Substitutions in a nanobody directed at bacterial ribosomal protein bL12

The target is the bacterial large ribosomal subunit protein bL12: MTKDQIIEAIKGMTVLELNELVKACEEEFGVSAAAPVMMGGAPGAAAAPVEEKTEFDVVLASAGAEKIKVIKVVRELTGLGLKEAKDLVDGAPKTLKEGVSKQEAEEIKAKLTEVGASVEVK

The starting nanobody, numbered sequentially along its chain, is: EVKLVESGGGLVQPGGSLRLSCAASGSTSGIAVMGWYRQTPGKQRDLVADIYDDGSTYYGDSVKGRFTISRDNTKNTVYLQMNSLKPEDTAVYYCYGLTYAFEDYWGQGTQVTVSS

Structure prediction before any mutation:
Amino acid sequence: MTKDQIIEAIKGMTVLELNELVKACEEEFGVSAAAPVMMGGAPGAAAAPVEEKTEFDVVLASAGAEKIKVIKVVRELTGLGLKEAKDLVDGAPKTLKEGVSKQEAEEIKAKLTEVGASVEVK
Amino acid sequence: EVKLVESGGGLVQPGGSLRLSCAASGSTSGIAVMGWYRQTPGKQRDLVADIYDDGSTYYGDSVKGRFTISRDNTKNTVYLQMNSLKPEDTAVYYCYGLTYAFEDYWGQGTQVTVSS
């Protein structure tokens, strides 16, 4: 089967069909094309459950329009100096905290969202 | 552009005092935060203190209670009163400014030497 035949077959697929093809490839070759996801609910005939995550990283995705206010919050949360906090905000997206609890991560996200920042918890 | 000019450095005995000044000129967007860093040979610059235009202040742990930062917004000038100076305070002190346009600036530095 040539590369062009494979490309033509993919062009004819719906997104659902392509997703099923990716899963089949993952099972056949023993690899993952995506990052692990949390599997909820009771165990069943589904794929093996992923352990529930207990440590989270907080990423400043965007500082928004009120960058001086964001710096104040970042400094309160991290203890960073002014220059270091400025560089973090300038370089967004940037990791703000690593390995914190879910509760702490959500509190940080709430504080930064109040001043107009966009935050991701990963 | 903004220019920051430091003054007030010099030689002082342990236990003595100095007052640093840093005057800013040329800003078109206002200066939201002004402060001081210091650097000893072979080390990174460390935050000493800073002050926001609303009067909020931050101090490094090693200078709390001994140094006082203040600001005159009408002159775009920041002051650092350094009391109870120790040999460990010997460093080049750099003025630092951050504008509302989110541009930062450094002064050229002023030497502070605490020695008997």

All structures and effects described here are computed, and none has been confirmed by experiment.

The first design carries D50W+Y58Q in CDR2, where D50 forms a salt bridge with target R75 and touches target L82, and Y58 lies against the same arginine. Computed binding goes down sharply from the start. Both new residues still reach R75, but the salt bridge is gone, as is one between binder D104 and target K86. Lost charge pairing is a likely cause.

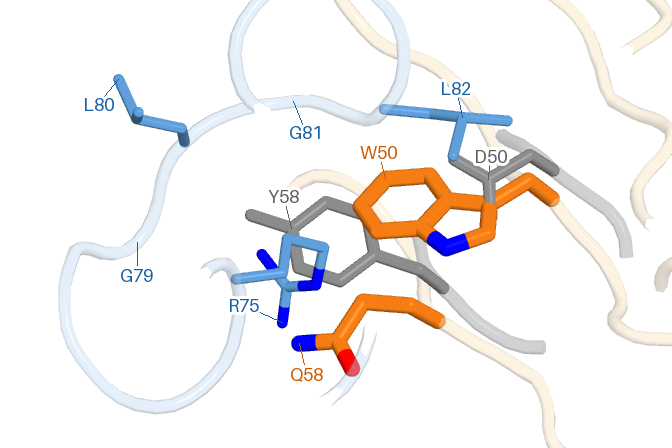
D50W+Y58Q near target R75, G81 and L82, with old side chains gray, new ones orange and target residues blue. Each close-up shows one of several predicted models, with close polar atoms joined by dashes; a bond that most other predictions lack is treated as absent in the text.

Also in CDR2, S56K+Y58N replaces a serine that grazes target K72 and the tyrosine beside target R75. Predicted affinity is higher, making this the best design so far. N58 keeps the R75 contact, while K56 sits at the edge of target E76. Attraction between these opposite charges may help, although neither substitution is tested alone.

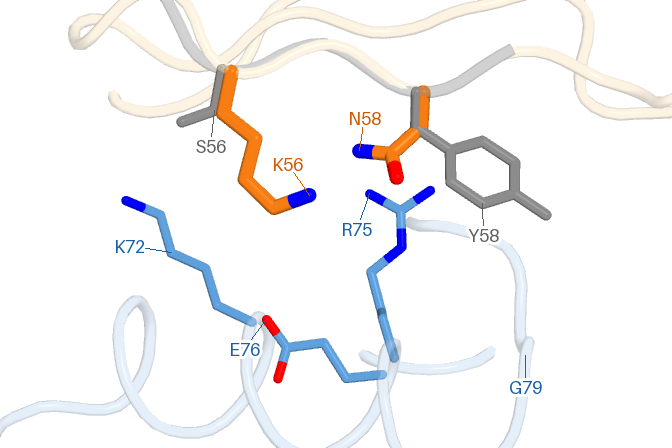
S56K+Y58N beside target K72, R75 and E76.

On that background, D50F+D104N removes the acids that pair with target R75 from CDR2 and target K83 from CDR3. The design is predicted to weaken binding severely. No reliable bound arrangement emerges, so new contacts cannot be assigned, but these basic target residues plausibly need their acidic partners.

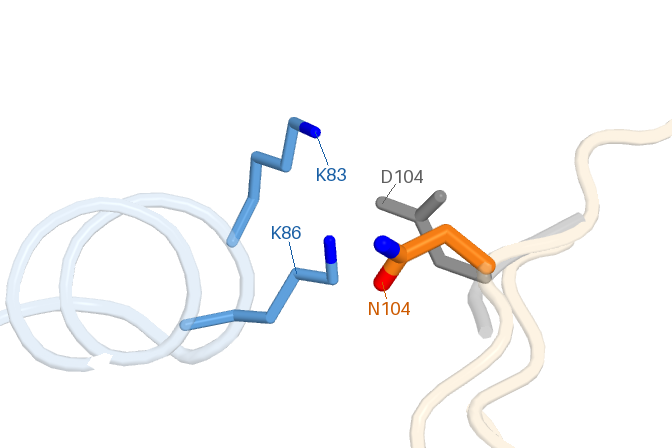
D104N overlaid on the earlier design's pose, with target K83 and K86.

N58Y+Y100E restores tyrosine at a position touching target R75 and replaces a CDR3 ring that rests on target I68. It underperforms the best design so far in silico. Y58 still meets R75, but E100 hardly reaches I68. A carboxylate is probably a poor neighbor for isoleucine, though the reversion may also contribute.

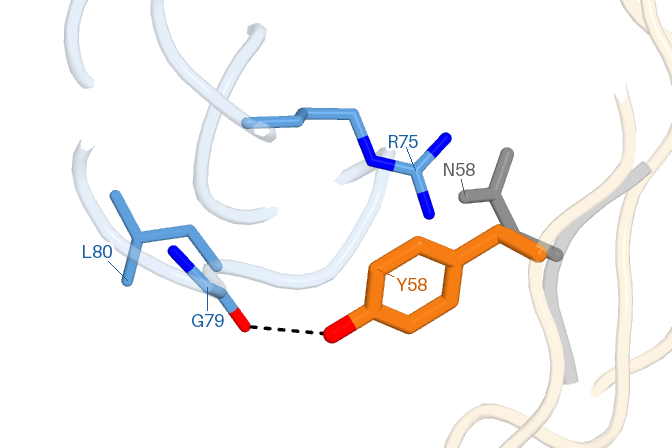
N58Y with target R75, G79 and L80.

Y100F+F102Y exchanges aromatic residues in CDR3. Y100 contacts target I68, and F102 nestles among target K67, I68, I71, K86, V89 and D90. Computed binding goes down. Y102 hydrogen bonds to D90 but loses V89, and binder positions 52, 98 and 100 draw away from I68. The added hydroxyl may disturb a site better suited to a nonpolar ring.

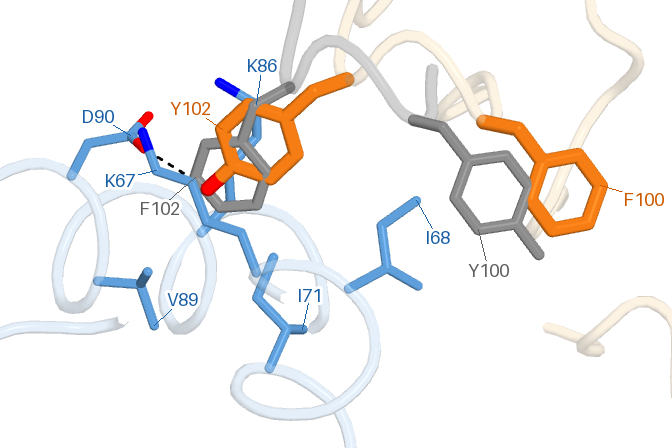
Y100F+F102Y among target I68, I71, V89 and D90.

D50E+F102N lengthens the acid paired with target R75 and puts a small amide in place of the ring beside target I71 and V89. Predicted affinity is far lower. The nanobody cannot be placed with confidence. Loss of hydrophobic burial is a reasonable explanation, but the longer acid could also fit poorly.

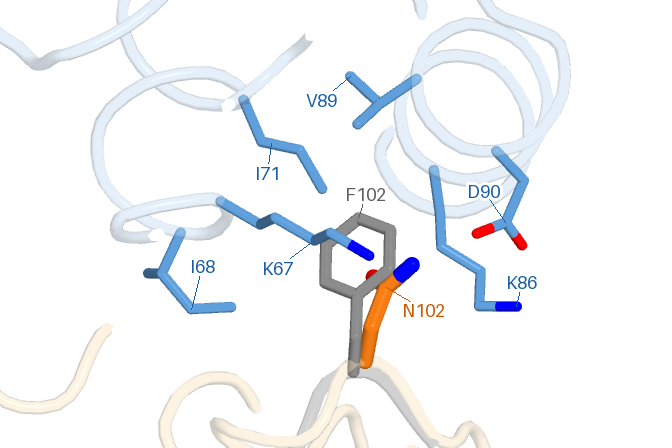
F102N superimposed on the earlier design's pose, near target I68, I71 and V89.

A32S+Y52H alters a CDR1 alanine touching target I68 and a CDR2 tyrosine that contacts target I68 and K72 and hydrogen bonds to target R75. The pair is predicted to impair binding greatly. S32 stays against I68, but H52 retains only K72, and binder Y100 also leaves I68. Histidine seems too short to span the surface that tyrosine covers.

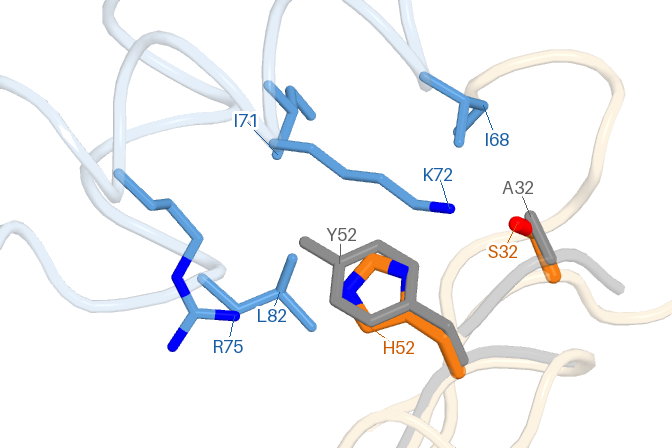
A32S+Y52H facing target I68, K72 and R75.

In D50G+Y96E, the partner of target R75 loses its side chain, and an acid replaces the CDR3 tyrosine lying over target L82 and K83. Computed binding falls steeply. The modelled complex is too uncertain to read, although both original residues touch L82, so lost packing there may compound the missing salt bridge.

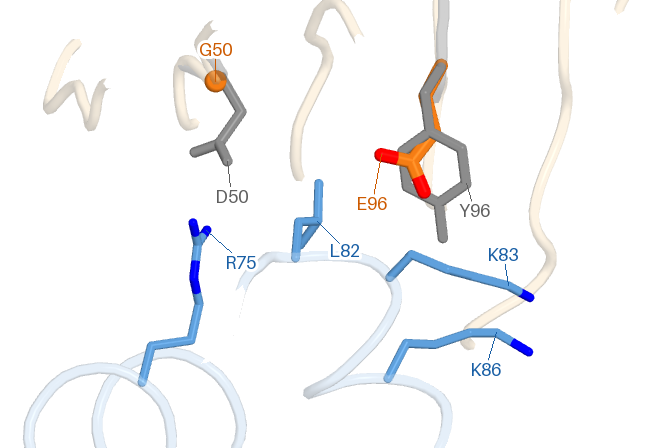
D50G+Y96E placed on the earlier design's pose, with target R75, L82 and K83.

Y52Q+Y96D replaces the tyrosine spanning target I68, K72 and R75 and the one covering target L82 and K83. This design underperforms by a wide margin in silico. Q52 preserves a hydrogen bond to R75 but misses I68, D96 keeps only L82, and binder D54 loses its salt bridge to K72. New contacts elsewhere apparently cannot make up for the aromatic surfaces.

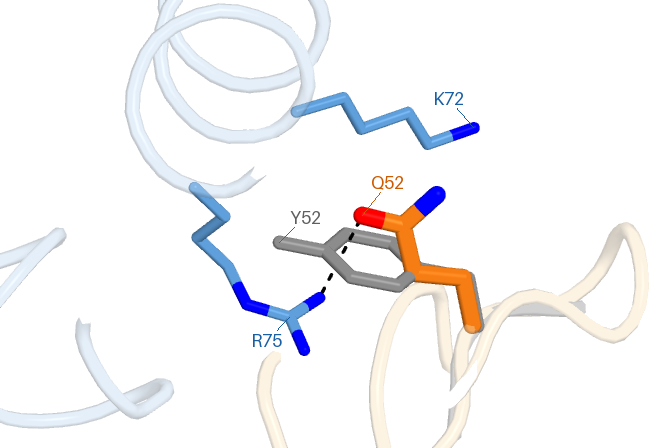
Y52Q with target K72 and R75, the old binder overlaid on the new pose.

F102L+D104N changes the CDR3 ring lodged between target helices and the aspartate that pairs with target K83 and leans on target K86. Predicted affinity is much lower. L102 loses target I68, K86 and V89, N104 forms no salt bridge, and framework Y37 loses hydrogen bonds to target L82 and E84. Poorer filling and lost charge may together loosen this side of the interface.

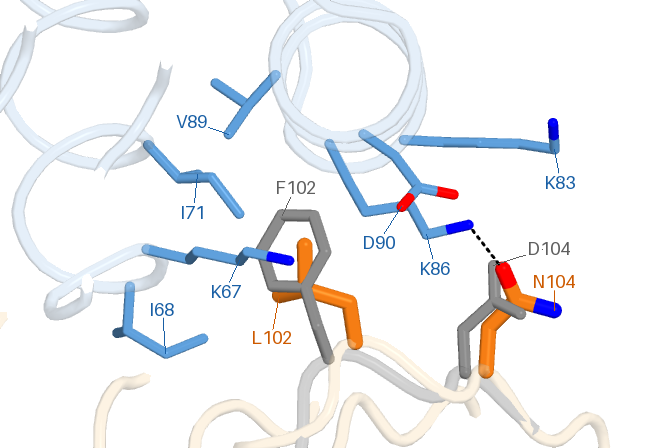
F102L+D104N with target I71, K83, K86 and V89.

V33I+L98I modifies a CDR1 valine against target L82 and a CDR3 leucine against target I68 and K86. Computed binding goes up, and both substitutions join S56K+Y58N in the best design so far. Both isoleucines touch L82. Binder D53 takes over the salt bridge to target K72 from D54, binder K56 pairs with target E76, and the backbone of binder F102 hydrogen bonds to K86. Snugger packing around L82 may enable these gains, offsetting the I68 contacts lost by binder Y52 and Y100.

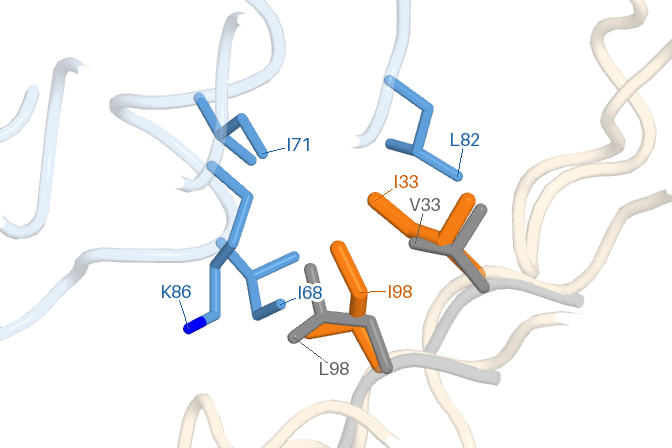
V33I+L98I near target I68, L82 and K86.

From there, D53N+F102Y neutralizes the new partner of target K72 and adds a hydroxyl to the ring beside target V89. The combination is predicted to weaken binding. N53 only skims K72, while Y102 gains a hydrogen bond to target D90 but gives up V89 and its backbone bond to target K86. Binder D104 also loses its salt bridge to K86. As before, the D90 bond appears insufficient compensation.

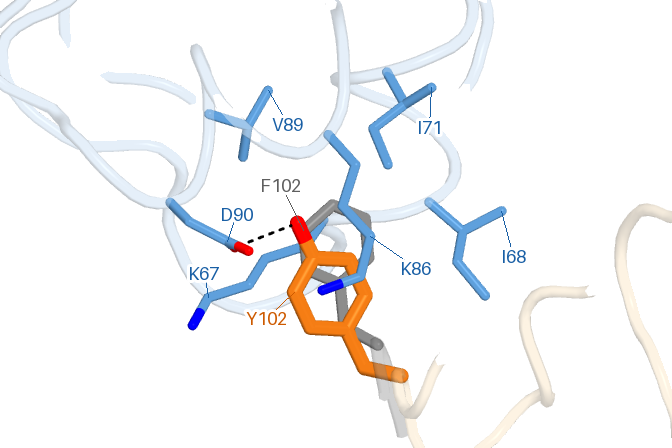
F102Y surrounded by target I71, K86, V89 and D90.

D50N+N58S changes the CDR2 aspartate and asparagine that meet target R75, the former through a salt bridge. Computed binding drops markedly. N50 still hydrogen bonds to R75 and touches target L82, whereas S58 scarcely reaches the arginine. Since asparagine nearly matches aspartate in shape, the result suggests that the charge itself matters, though N58S may share the cost.

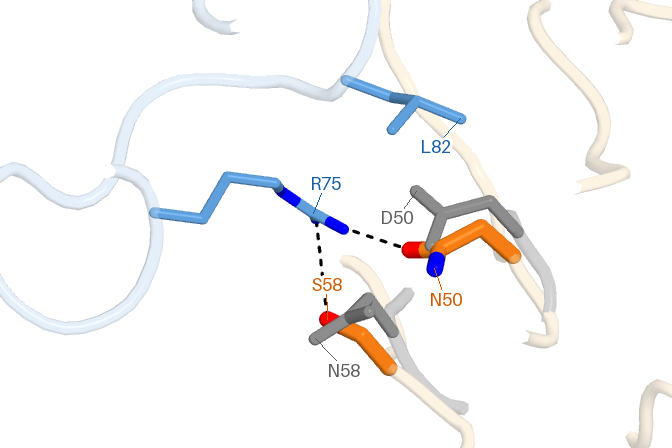
D50N+N58S beside target R75 and L82.

K56R+I98T replaces the lysine paired with target E76 and the isoleucine against target L82 and K86. Predicted affinity is far below that of the best design so far. R56 loses the salt bridge, T98 no longer contacts L82, and target K72 switches back to binder D54. A small polar residue probably covers L82 poorly, and positive charge alone does not preserve the E76 pairing here.

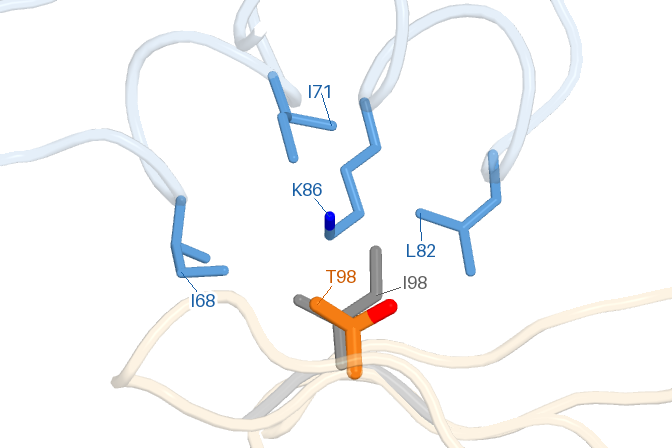
I98T with target I68, I71, L82 and K86.

T99M+Y100F makes neighboring CDR3 residues more hydrophobic, both in only marginal contact with target I68. The design underperforms in silico. The new side chains remain just as peripheral, and the contacts do not explain the result.

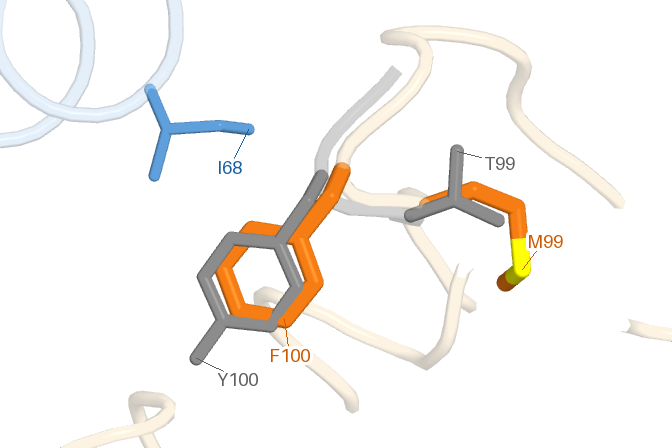
T99M+Y100F next to target I68.

N58F+I98L puts a ring at the position touching target R75 and returns the residue against target L82 and K86 to leucine. These substitutions are predicted to impair binding. F58 maintains the R75 contact, but L98 trades L82 for target I68, and the backbone bond from binder F102 to K86 disappears. This fits a preference for isoleucine at 98, without separating it from the effect of F58.

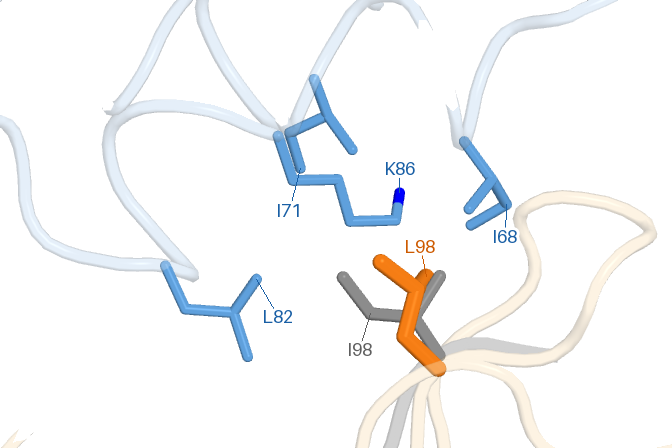
I98L among target I68, I71, L82 and K86.

The best design overall carries V33I+S56K+Y58N+L98I and has higher predicted affinity than the start, with a confidently modelled interface: EVKLVESGGGLVQPGGSLRLSCAASGSTSGIAIMGWYRQTPGKQRDLVADIYDDGKTNYGDSVKGRFTISRDNTKNTVYLQMNSLKPEDTAVYYCYGITYAFEDYWGQGTQVTVSS

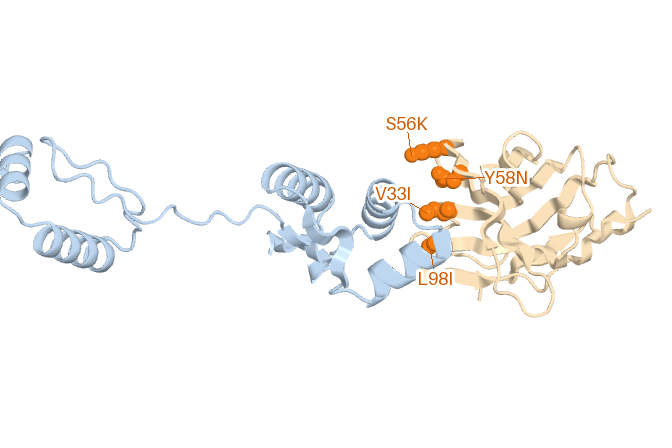
The final complex, with the target pale blue, the binder pale orange and side chains that differ from the start as orange spheres.

The predictions favor a binder that covers the hydrophobic residues on the target's helices and pairs with the charges around them. The nonpolar contacts come from phenylalanine at 102 against target I68, I71 and V89, isoleucines at 33 and 98 against target L82, and tyrosine at 96 over target L82 and K83. Aspartates at 50, 53 and 104 meet target R75, K72 and the K83/K86 pair, respectively, while lysine at 56 meets target E76. Tyrosine at 52 and asparagine at 58 complete the setting of R75. Framework Y37 and W106 contact K83 but are never varied.

Because substitutions come in pairs, preferences at single positions remain inferences. With that caution, the predictions argue against removing the acids at binder positions 50, 53 and 104, shrinking the aromatic residues at 52, 96 and 102, adding a hydroxyl at 102, or making 98 polar. They also favor keeping Y100, despite its marginal contact with the target.